An aspartate in an acidic loop of the bacterial plasmid maintenance system killer protein marked the site for this nanobody, which met it with both lysine and phenylalanine side chains. The rest of the site ran across neighbouring strands to a helix.

Target sequence: MELVYASKKVEEQCTDLKAAKKLFAGSSKLAVSLIARVNALEQAVVLKDIVVQRQFHFHKLLNKNGKNLDGLFAIDVKARQDPWRIILRPLDEDNEQFKPCNIDEIAGIVEIVRIEEVSRHYE

Starting nanobody: QWQLVESGGGLVQAGGSLRLSCTASGFEVKYYKTGWYRQTAGNEREWVAFIKPRGRTKYADSVKGRFTISRDNAKNTVYLQMNSLKPEDTAVYYCAAKDGAFDSYSWGQGTPVTVSS

In silico complex, binder last:
């Protein structure tokens, strides 16, 4: 899929092993896994190719603490036990969020995903 | 805080050209869909053009072939080159940026363009 990034920082974390290691306080296991998961996102034809992969634990983020998380989804960086997630936003061909963002209806047609952040704060 | 500042508006004769500039601060235009809208008195804002993070562009039918949107990432600036201007292009032109989520736009103050016959 076409990947777009929320910032230069997020892009570097997802594409450069040194930046990924820095994010994970020097953990090579998490850094290598992040780069591999980002590569899997790039190689996927549509978002459904990721949604059906059990190891990714693709799931919708629910609104919490007054924060609107509509249209946001997560996959694991490495394992479900790890708190680290890749935060994703499906986009249409005009780089607009789907309205409604019903994953069962759109996963087969989503070709563009925005990586918003790599975070441990969405648990 | 996101800010957008337009410049380059003014008075021009029909068939003439203008170049609008939009300089951003608080974010990098490389990572956000950024574009131009225009508004005449008593009407809703009309979309004109946008440039996507990956560099692809889209235009309203009314401006295709006459207007060109471009971006200079080093200057954090988006441009609208307006050629073959017509009186109906007279409007206030607004720069806008969107993060791809919901209806959350950041807008400039606008730059007036008047095309005289």
């Amino acid at each position: 899929m076409e990947l777009v990034y929320a910032s230069k920082k997020v892009e570097e974390q997802c594409t450069d092993l040194k930046a990924a290691k820095k994010l994970f306080a020097g953990s090579s296991k998490l850094a290598v896994s992040l780069i591999a998961r980002v590569n899997a996102l790039e190689q996927a034809v549509v978002l459904k190719d990721i949604v059906v992969q059990r190891q990714f634990h693709f799931h919708k983020l629910l609104n919490k603490n007054g924060k609107n998380l509509d249209g946001l989804f997560a996959i694991d960086v490495k394992a479900r036990q790890d708190p680290w997630r890749i935060i994703l936003r499906p986009l249409d061909e005009d780089n607009e969020q789907f309205k409604p963002c019903n994953i069962d209806e759109i996963a087969g047609i989503v070709e563009i995903v925005r990586i918003e952040e790599v975070s441990r704060h969405y648990e | 805080q996101w800010q957008l500042v337009e410049s380059g508006g003014g008075l021009v004769q029909a068939g003439g050209s203008l170049r609008l500039s939009c300089t951003a601060s608080g974010f990098e235009v490389k990572y956000y869909k950024t574009g131009w809208y225009r508004q005449t008195a008593g009407n809703e804002r009309e979309w004109v053009a946008f440039i996507k993070p990956r560099g692809r562009t889209k235009y309203a039918d009314s401006v295709k072939g006459r207007f060109t949107i471009s971006r200079d990432n080093a200057k954090n600036t988006v441009y609208l080159q307006m050629n073959s201007l017509k009186p109906e292009d007279t409007a206030v032109y607004y720069c806008a940026a969107k993060d791809g989520a919901f209806d959350s736009y950041s807008w400039g103050q606008g730059t007036p363009v008047t095309v005289s016959s």

All structures and changes in binding described here were computed, not measured. Residues are numbered sequentially along each chain, not by an antibody scheme. Each round mutated the current lead, the best design up to that point.

The first round combined R54->Y in CDR2 with D99->P in CDR3. R54 lay against target E2 and V4 and hydrogen-bonded to the backbone of L3, while D99 had no steady partner. With both mutations in place, predicted binding was far weaker than for the starting design. No reliable pose emerged, and the loss could not be assigned to either mutation.

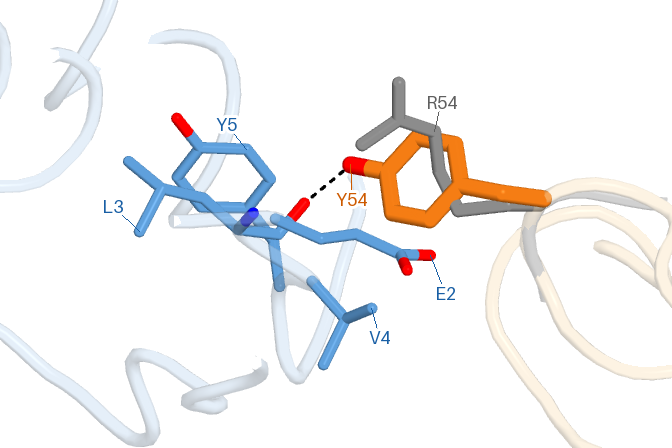
R54->Y beside target E2, L3, V4 and Y5, with the old side chain gray, the new one orange and target residues blue. Throughout, dashed lines are the polar contacts of just the one model drawn; a bond that most other predictions lack is treated as absent in the text.

Next, K98->R replaced a CDR3 lysine that formed a salt bridge with target E96. In the modelled complex, this was a strongly affinity-reducing change. The variant could not be placed with confidence, so keeping the positive charge was apparently not enough in this background.

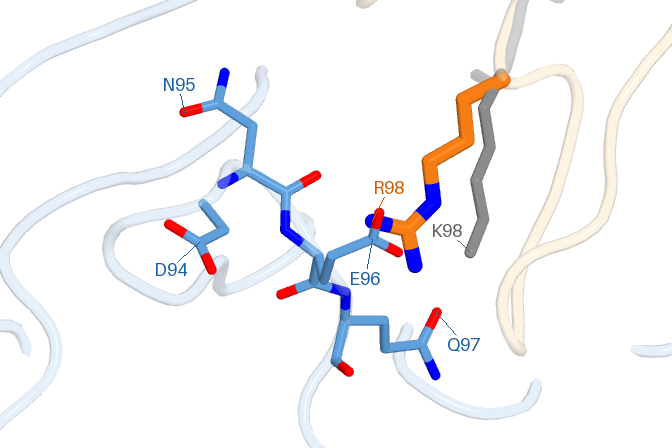
K98->R, laid onto the earlier pose, near target D94, N95, E96 and Q97.

D99->E lengthened the CDR3 aspartate that lacked a lasting target contact. It appeared highly detrimental to predicted binding. No dependable pose was found, and the contacts did not explain why, although an effect on loop shape was possible.

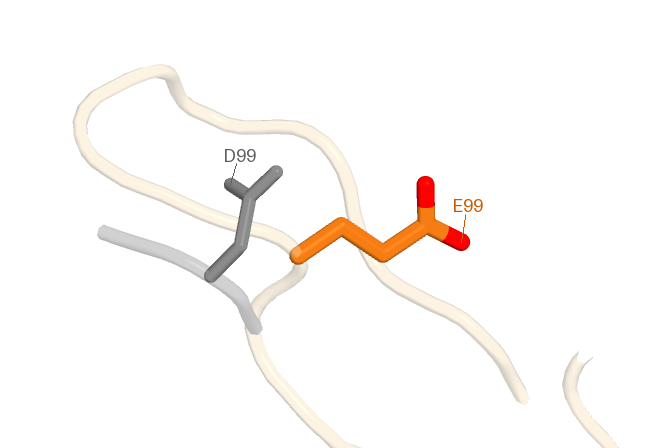
D99->E, laid onto the earlier pose, with no target residue close enough to draw.

In CDR1, K30->R altered a lysine paired with E11 on the target helix. Introduced into the current lead, still the starting design, it produced no net change in computed binding and was set aside. Arginine kept the salt bridge, suggesting that either cation could serve.

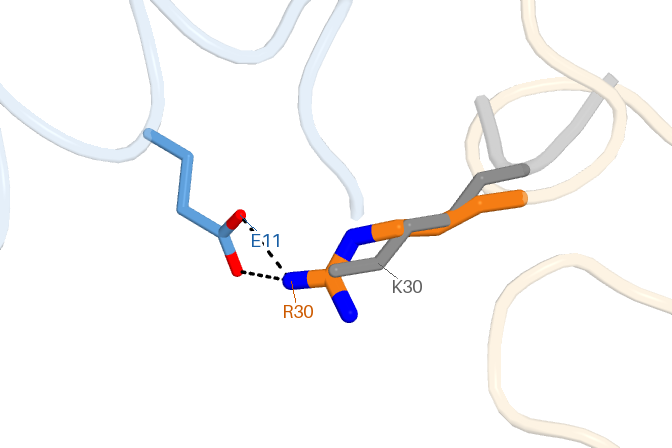
K30->R beside target E11.

Y32->H exchanged a CDR1 tyrosine that hydrogen-bonded to the backbone of target A6 and leaned on R114. With histidine in place, predicted binding was far stronger, and the variant became the current lead. H32 only grazed those residues, while binder D103 gained contact with target Q97. A smaller ring may have let the surfaces settle together, but the local contacts alone did not explain the gain.

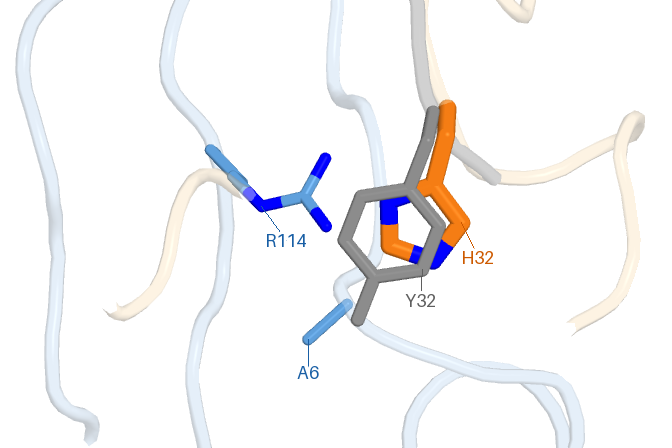
Y32->H with target A6 and R114.

The neighbouring mutation Y31->L removed a ring that nestled against target Y5, S7, K8 and E11. Y31 also hydrogen-bonded to E11 and, through its backbone, to target R114. The variant was predicted to be sharply affinity-reducing. It gave no trustworthy pose, plausibly because leucine lacks both the broad aromatic face and the hydroxyl.

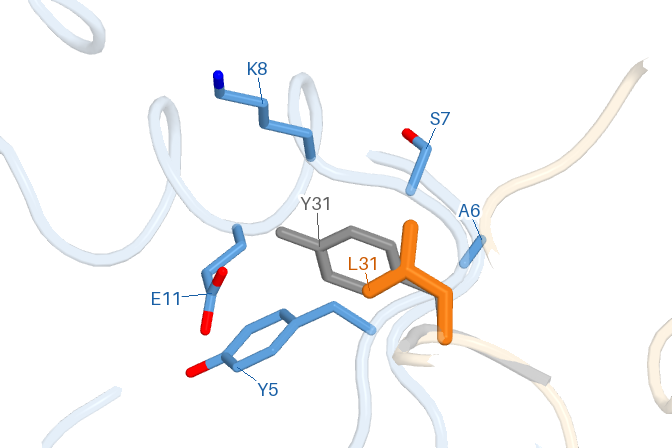
Y31->L, laid onto the earlier pose, near target Y5, S7, K8 and E11.

Y31->N then changed the same tyrosine alongside G100->L, at a CDR3 glycine whose backbone hydrogen-bonded to target R89. The pair appeared severely detrimental to modelled binding. The bound arrangement was uncertain. Losing the ring was a plausible cause, though this round alone could not separate the mutations.

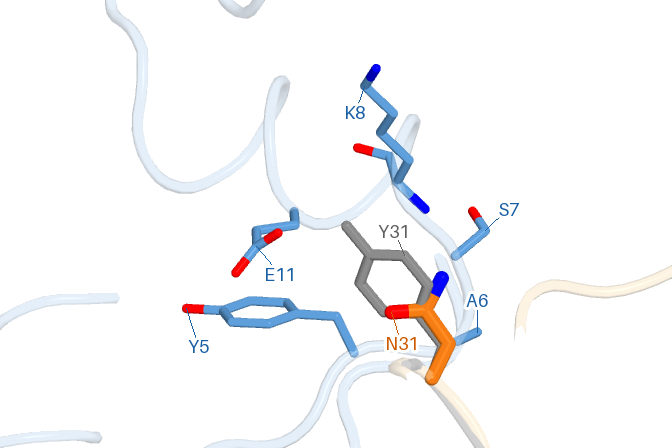
Y31->N, laid onto the earlier pose, near target Y5, S7, K8 and E11.

K58->L put a hydrophobic side chain where a CDR2 lysine had paired with D94, the aspartate of the target's acidic loop. Introduced into the current lead, it produced a large loss in predicted binding. No convincing pose remained, probably because leucine offers a carboxylate no charged partner.

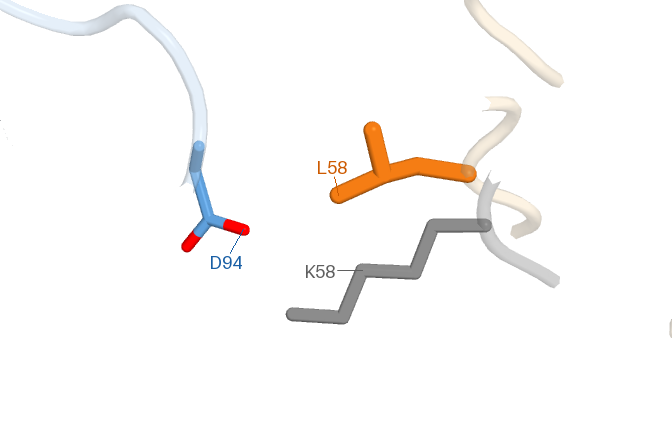
K58->L beside target D94.

G100->L was then tried alone, replacing the glycine that touched target R89 through its backbone. With it in place, computed binding was far stronger, and it joined H32 in the current lead. Leucine rested against target R89, L91 and R114, while binder K98 gained packing with target E96 and binder D103 lost its contact with Q97. The side chain likely filled a patch formed by L91 and the arginines' hydrocarbon stems. This also pointed to Y31->N as the liability in the earlier pair.

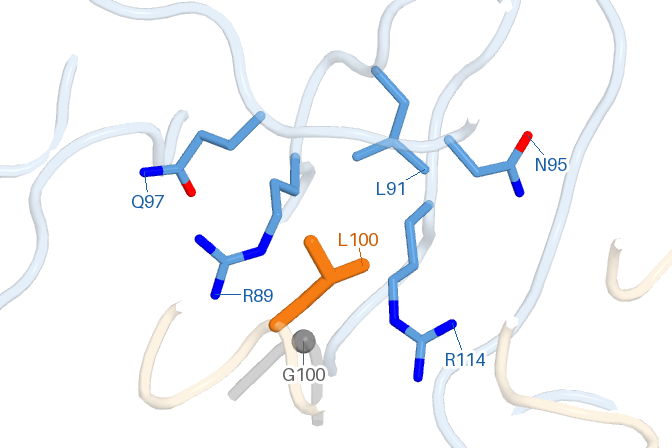
G100->L among target R89, L91, N95, Q97 and R114.

K30->R returned together with K33->N in CDR1. K30 paired with target E11, while K33 formed a salt bridge with target E96 and a hydrogen bond to the backbone of D94. For the modelled complex, the combination was affinity-reducing. R30 kept its bridge and N33 its hydrogen bond, but the latter's pairing with E96 vanished. Since K30->R had been neutral in the starting design, the missing charge was the likelier cause.

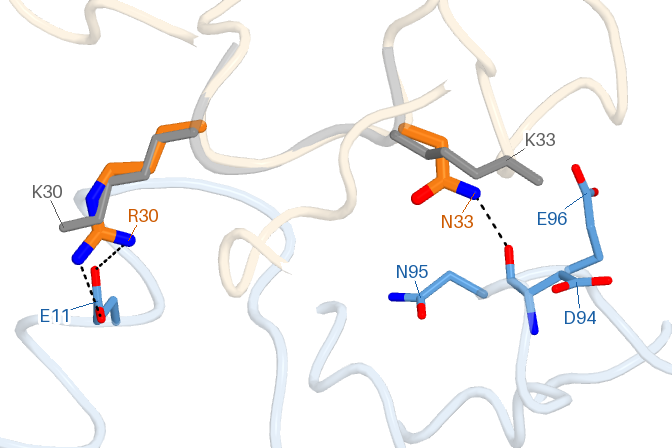
K33->N and K30->R with target E11, D94, N95 and E96.

P53->M replaced a CDR2 proline that sat against target V4. It appeared inconsequential for predicted binding and was not kept. Methionine still met V4 and added packing and a backbone hydrogen bond with target N95, which binder K33 now touched too. Extra contacts did not guarantee a better design.

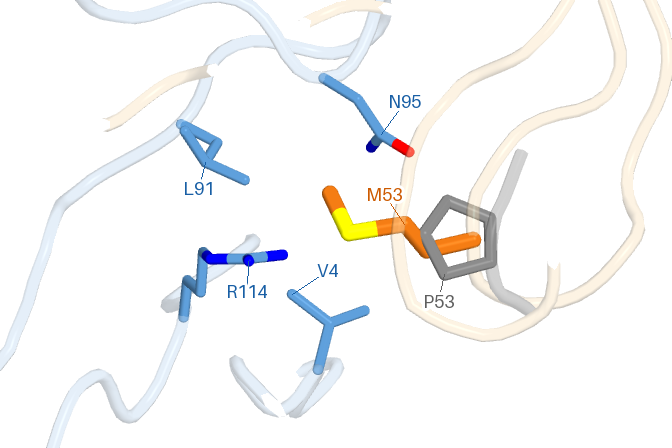
P53->M near target V4, L91, N95 and R114.

K58->Y offered an aromatic ring in place of the lysine bridging to target D94. In the current lead, it produced a steep loss in computed binding. Tyrosine only brushed target E93 and the salt bridge was gone, which, as with leucine, suggested that this position needed its charge.

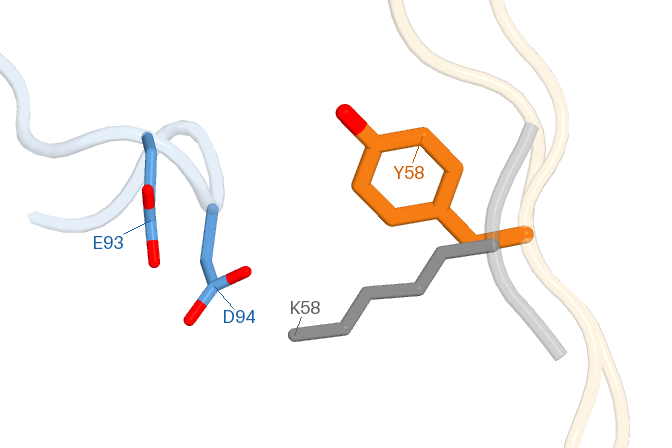
K58->Y beside target E93 and D94.

K52->S shortened a CDR2 lysine that hydrogen-bonded to the backbone of target E93 and lay along N95. With serine in place, predicted binding was about the same, so the current lead stood. S52 scarcely reached N95, while binder K33 gained packing against target N95 and E96. The long lysine thus seemed dispensable.

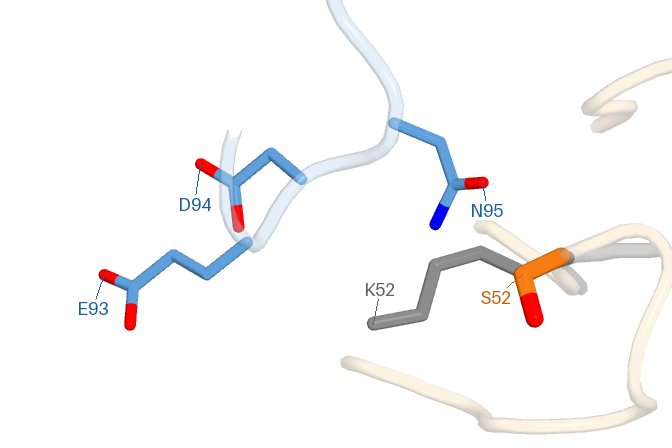
K52->S near target E93, D94 and N95.

K52->V changed that lysine again, now with K98->R at the CDR3 partner of target E96. The variant was predicted to be affinity-enhancing, and both mutations entered the current lead. V52 pressed against target N95, and R98 kept the bridge to E96 despite the like charge of target K99 nearby. Binder H32 and R56 gained hydrogen bonds to target R114 and the E93 backbone, respectively, while binder L100 lost contact with R114. Neither mutation could be credited alone. Given how K98->R had fared earlier, its effect probably depended on the surrounding residues.

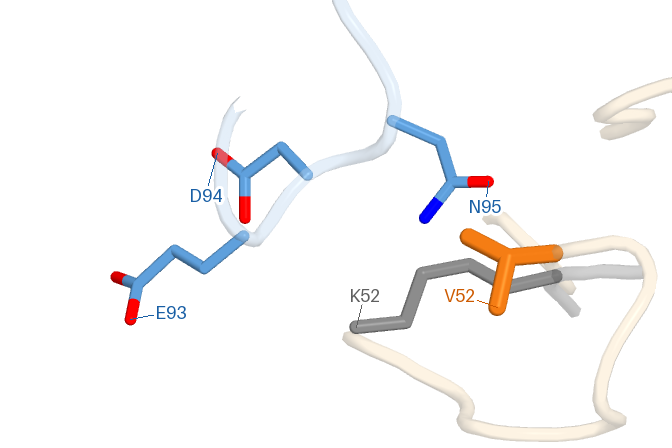
K52->V near target E93, D94 and N95.

R56->L swapped out the CDR2 arginine that now bonded to the backbone of target E93. It appeared to matter little for modelled binding and was left behind. Leucine only skimmed target E93 and D94. Binder R54 shifted from target L3 and V4 to E93, perhaps standing in for the lost bond.

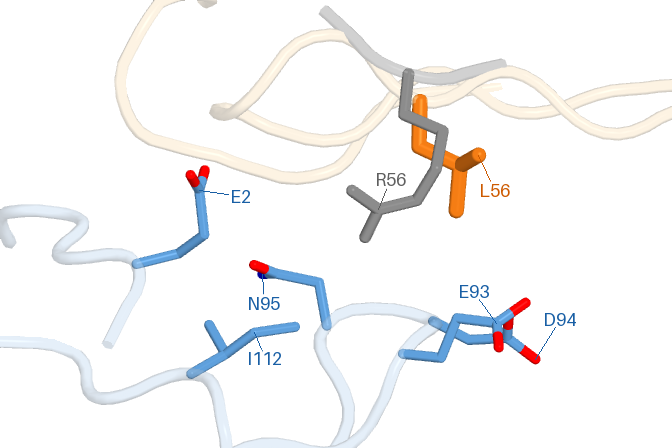
R56->L with target E2, E93, D94, N95 and I112.

R98->Y replaced the arginine paired with target E96 and close to target K99. Introduced into the current lead, it produced a loss in predicted binding. Tyrosine still touched E96 and bonded to the backbone of target Q97. These contacts seemingly did not offset losing the salt bridge and the bond from binder H32 to target R114.

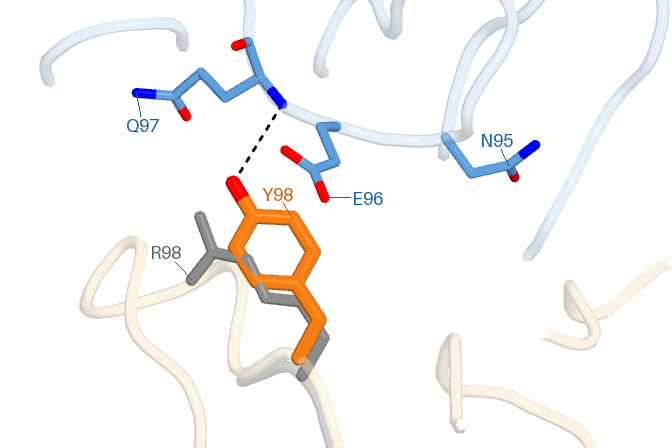
R98->Y beside target N95, E96 and Q97.

R54->K kept the charge of the residue that contacted target E2, V4 and the backbone of L3. With lysine in place, computed binding was about the same as for the current lead, which was retained. K54 preserved the packing without the hydrogen bond, suggesting that the bond contributed little.

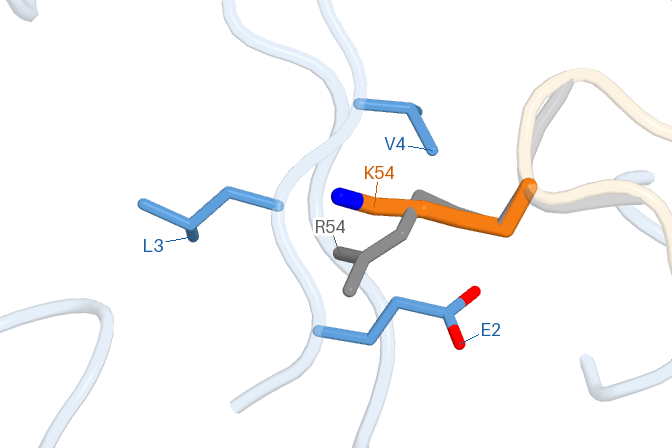
R54->K beside target E2, L3 and V4.

The best design overall carried Y32->H, K52->V, K98->R and G100->L. It had a confidently modelled interface and was predicted to bind far better than the start.

Its sequence: QWQLVESGGGLVQAGGSLRLSCTASGFEVKYHKTGWYRQTAGNEREWVAFIVPRGRTKYADSVKGRFTISRDNAKNTVYLQMNSLKPEDTAVYYCAARDLAFDSYSWGQGTPVTVSS

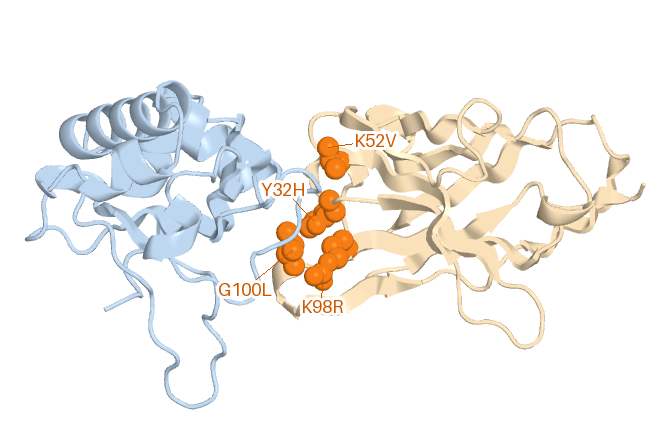
The whole final complex, with the target pale blue, the binder pale orange and side chains that differ from the start as orange spheres.

Taken together, the predictions favored positive side chains facing the target's acidic loop: lysine at binder position 58 for D94, and lysine at 33 plus a cation at 98 for E96. Whether arginine suited 98 seemed to depend on context. They also favored tyrosine at 31 against the target's Y5 to E11 stretch, histidine over tyrosine at 32 near target R114, and leucine at 100 over target R89 and L91.

Binder positions 30 and 54 accepted either lysine or arginine, while 52, 53 and 56 tolerated the uncharged replacements tried. The changes to avoid, by these predictions, were removing the ring at 31, neutralizing the partners of target D94 and E96, and altering binder D99, which seemed to matter even without a steady contact.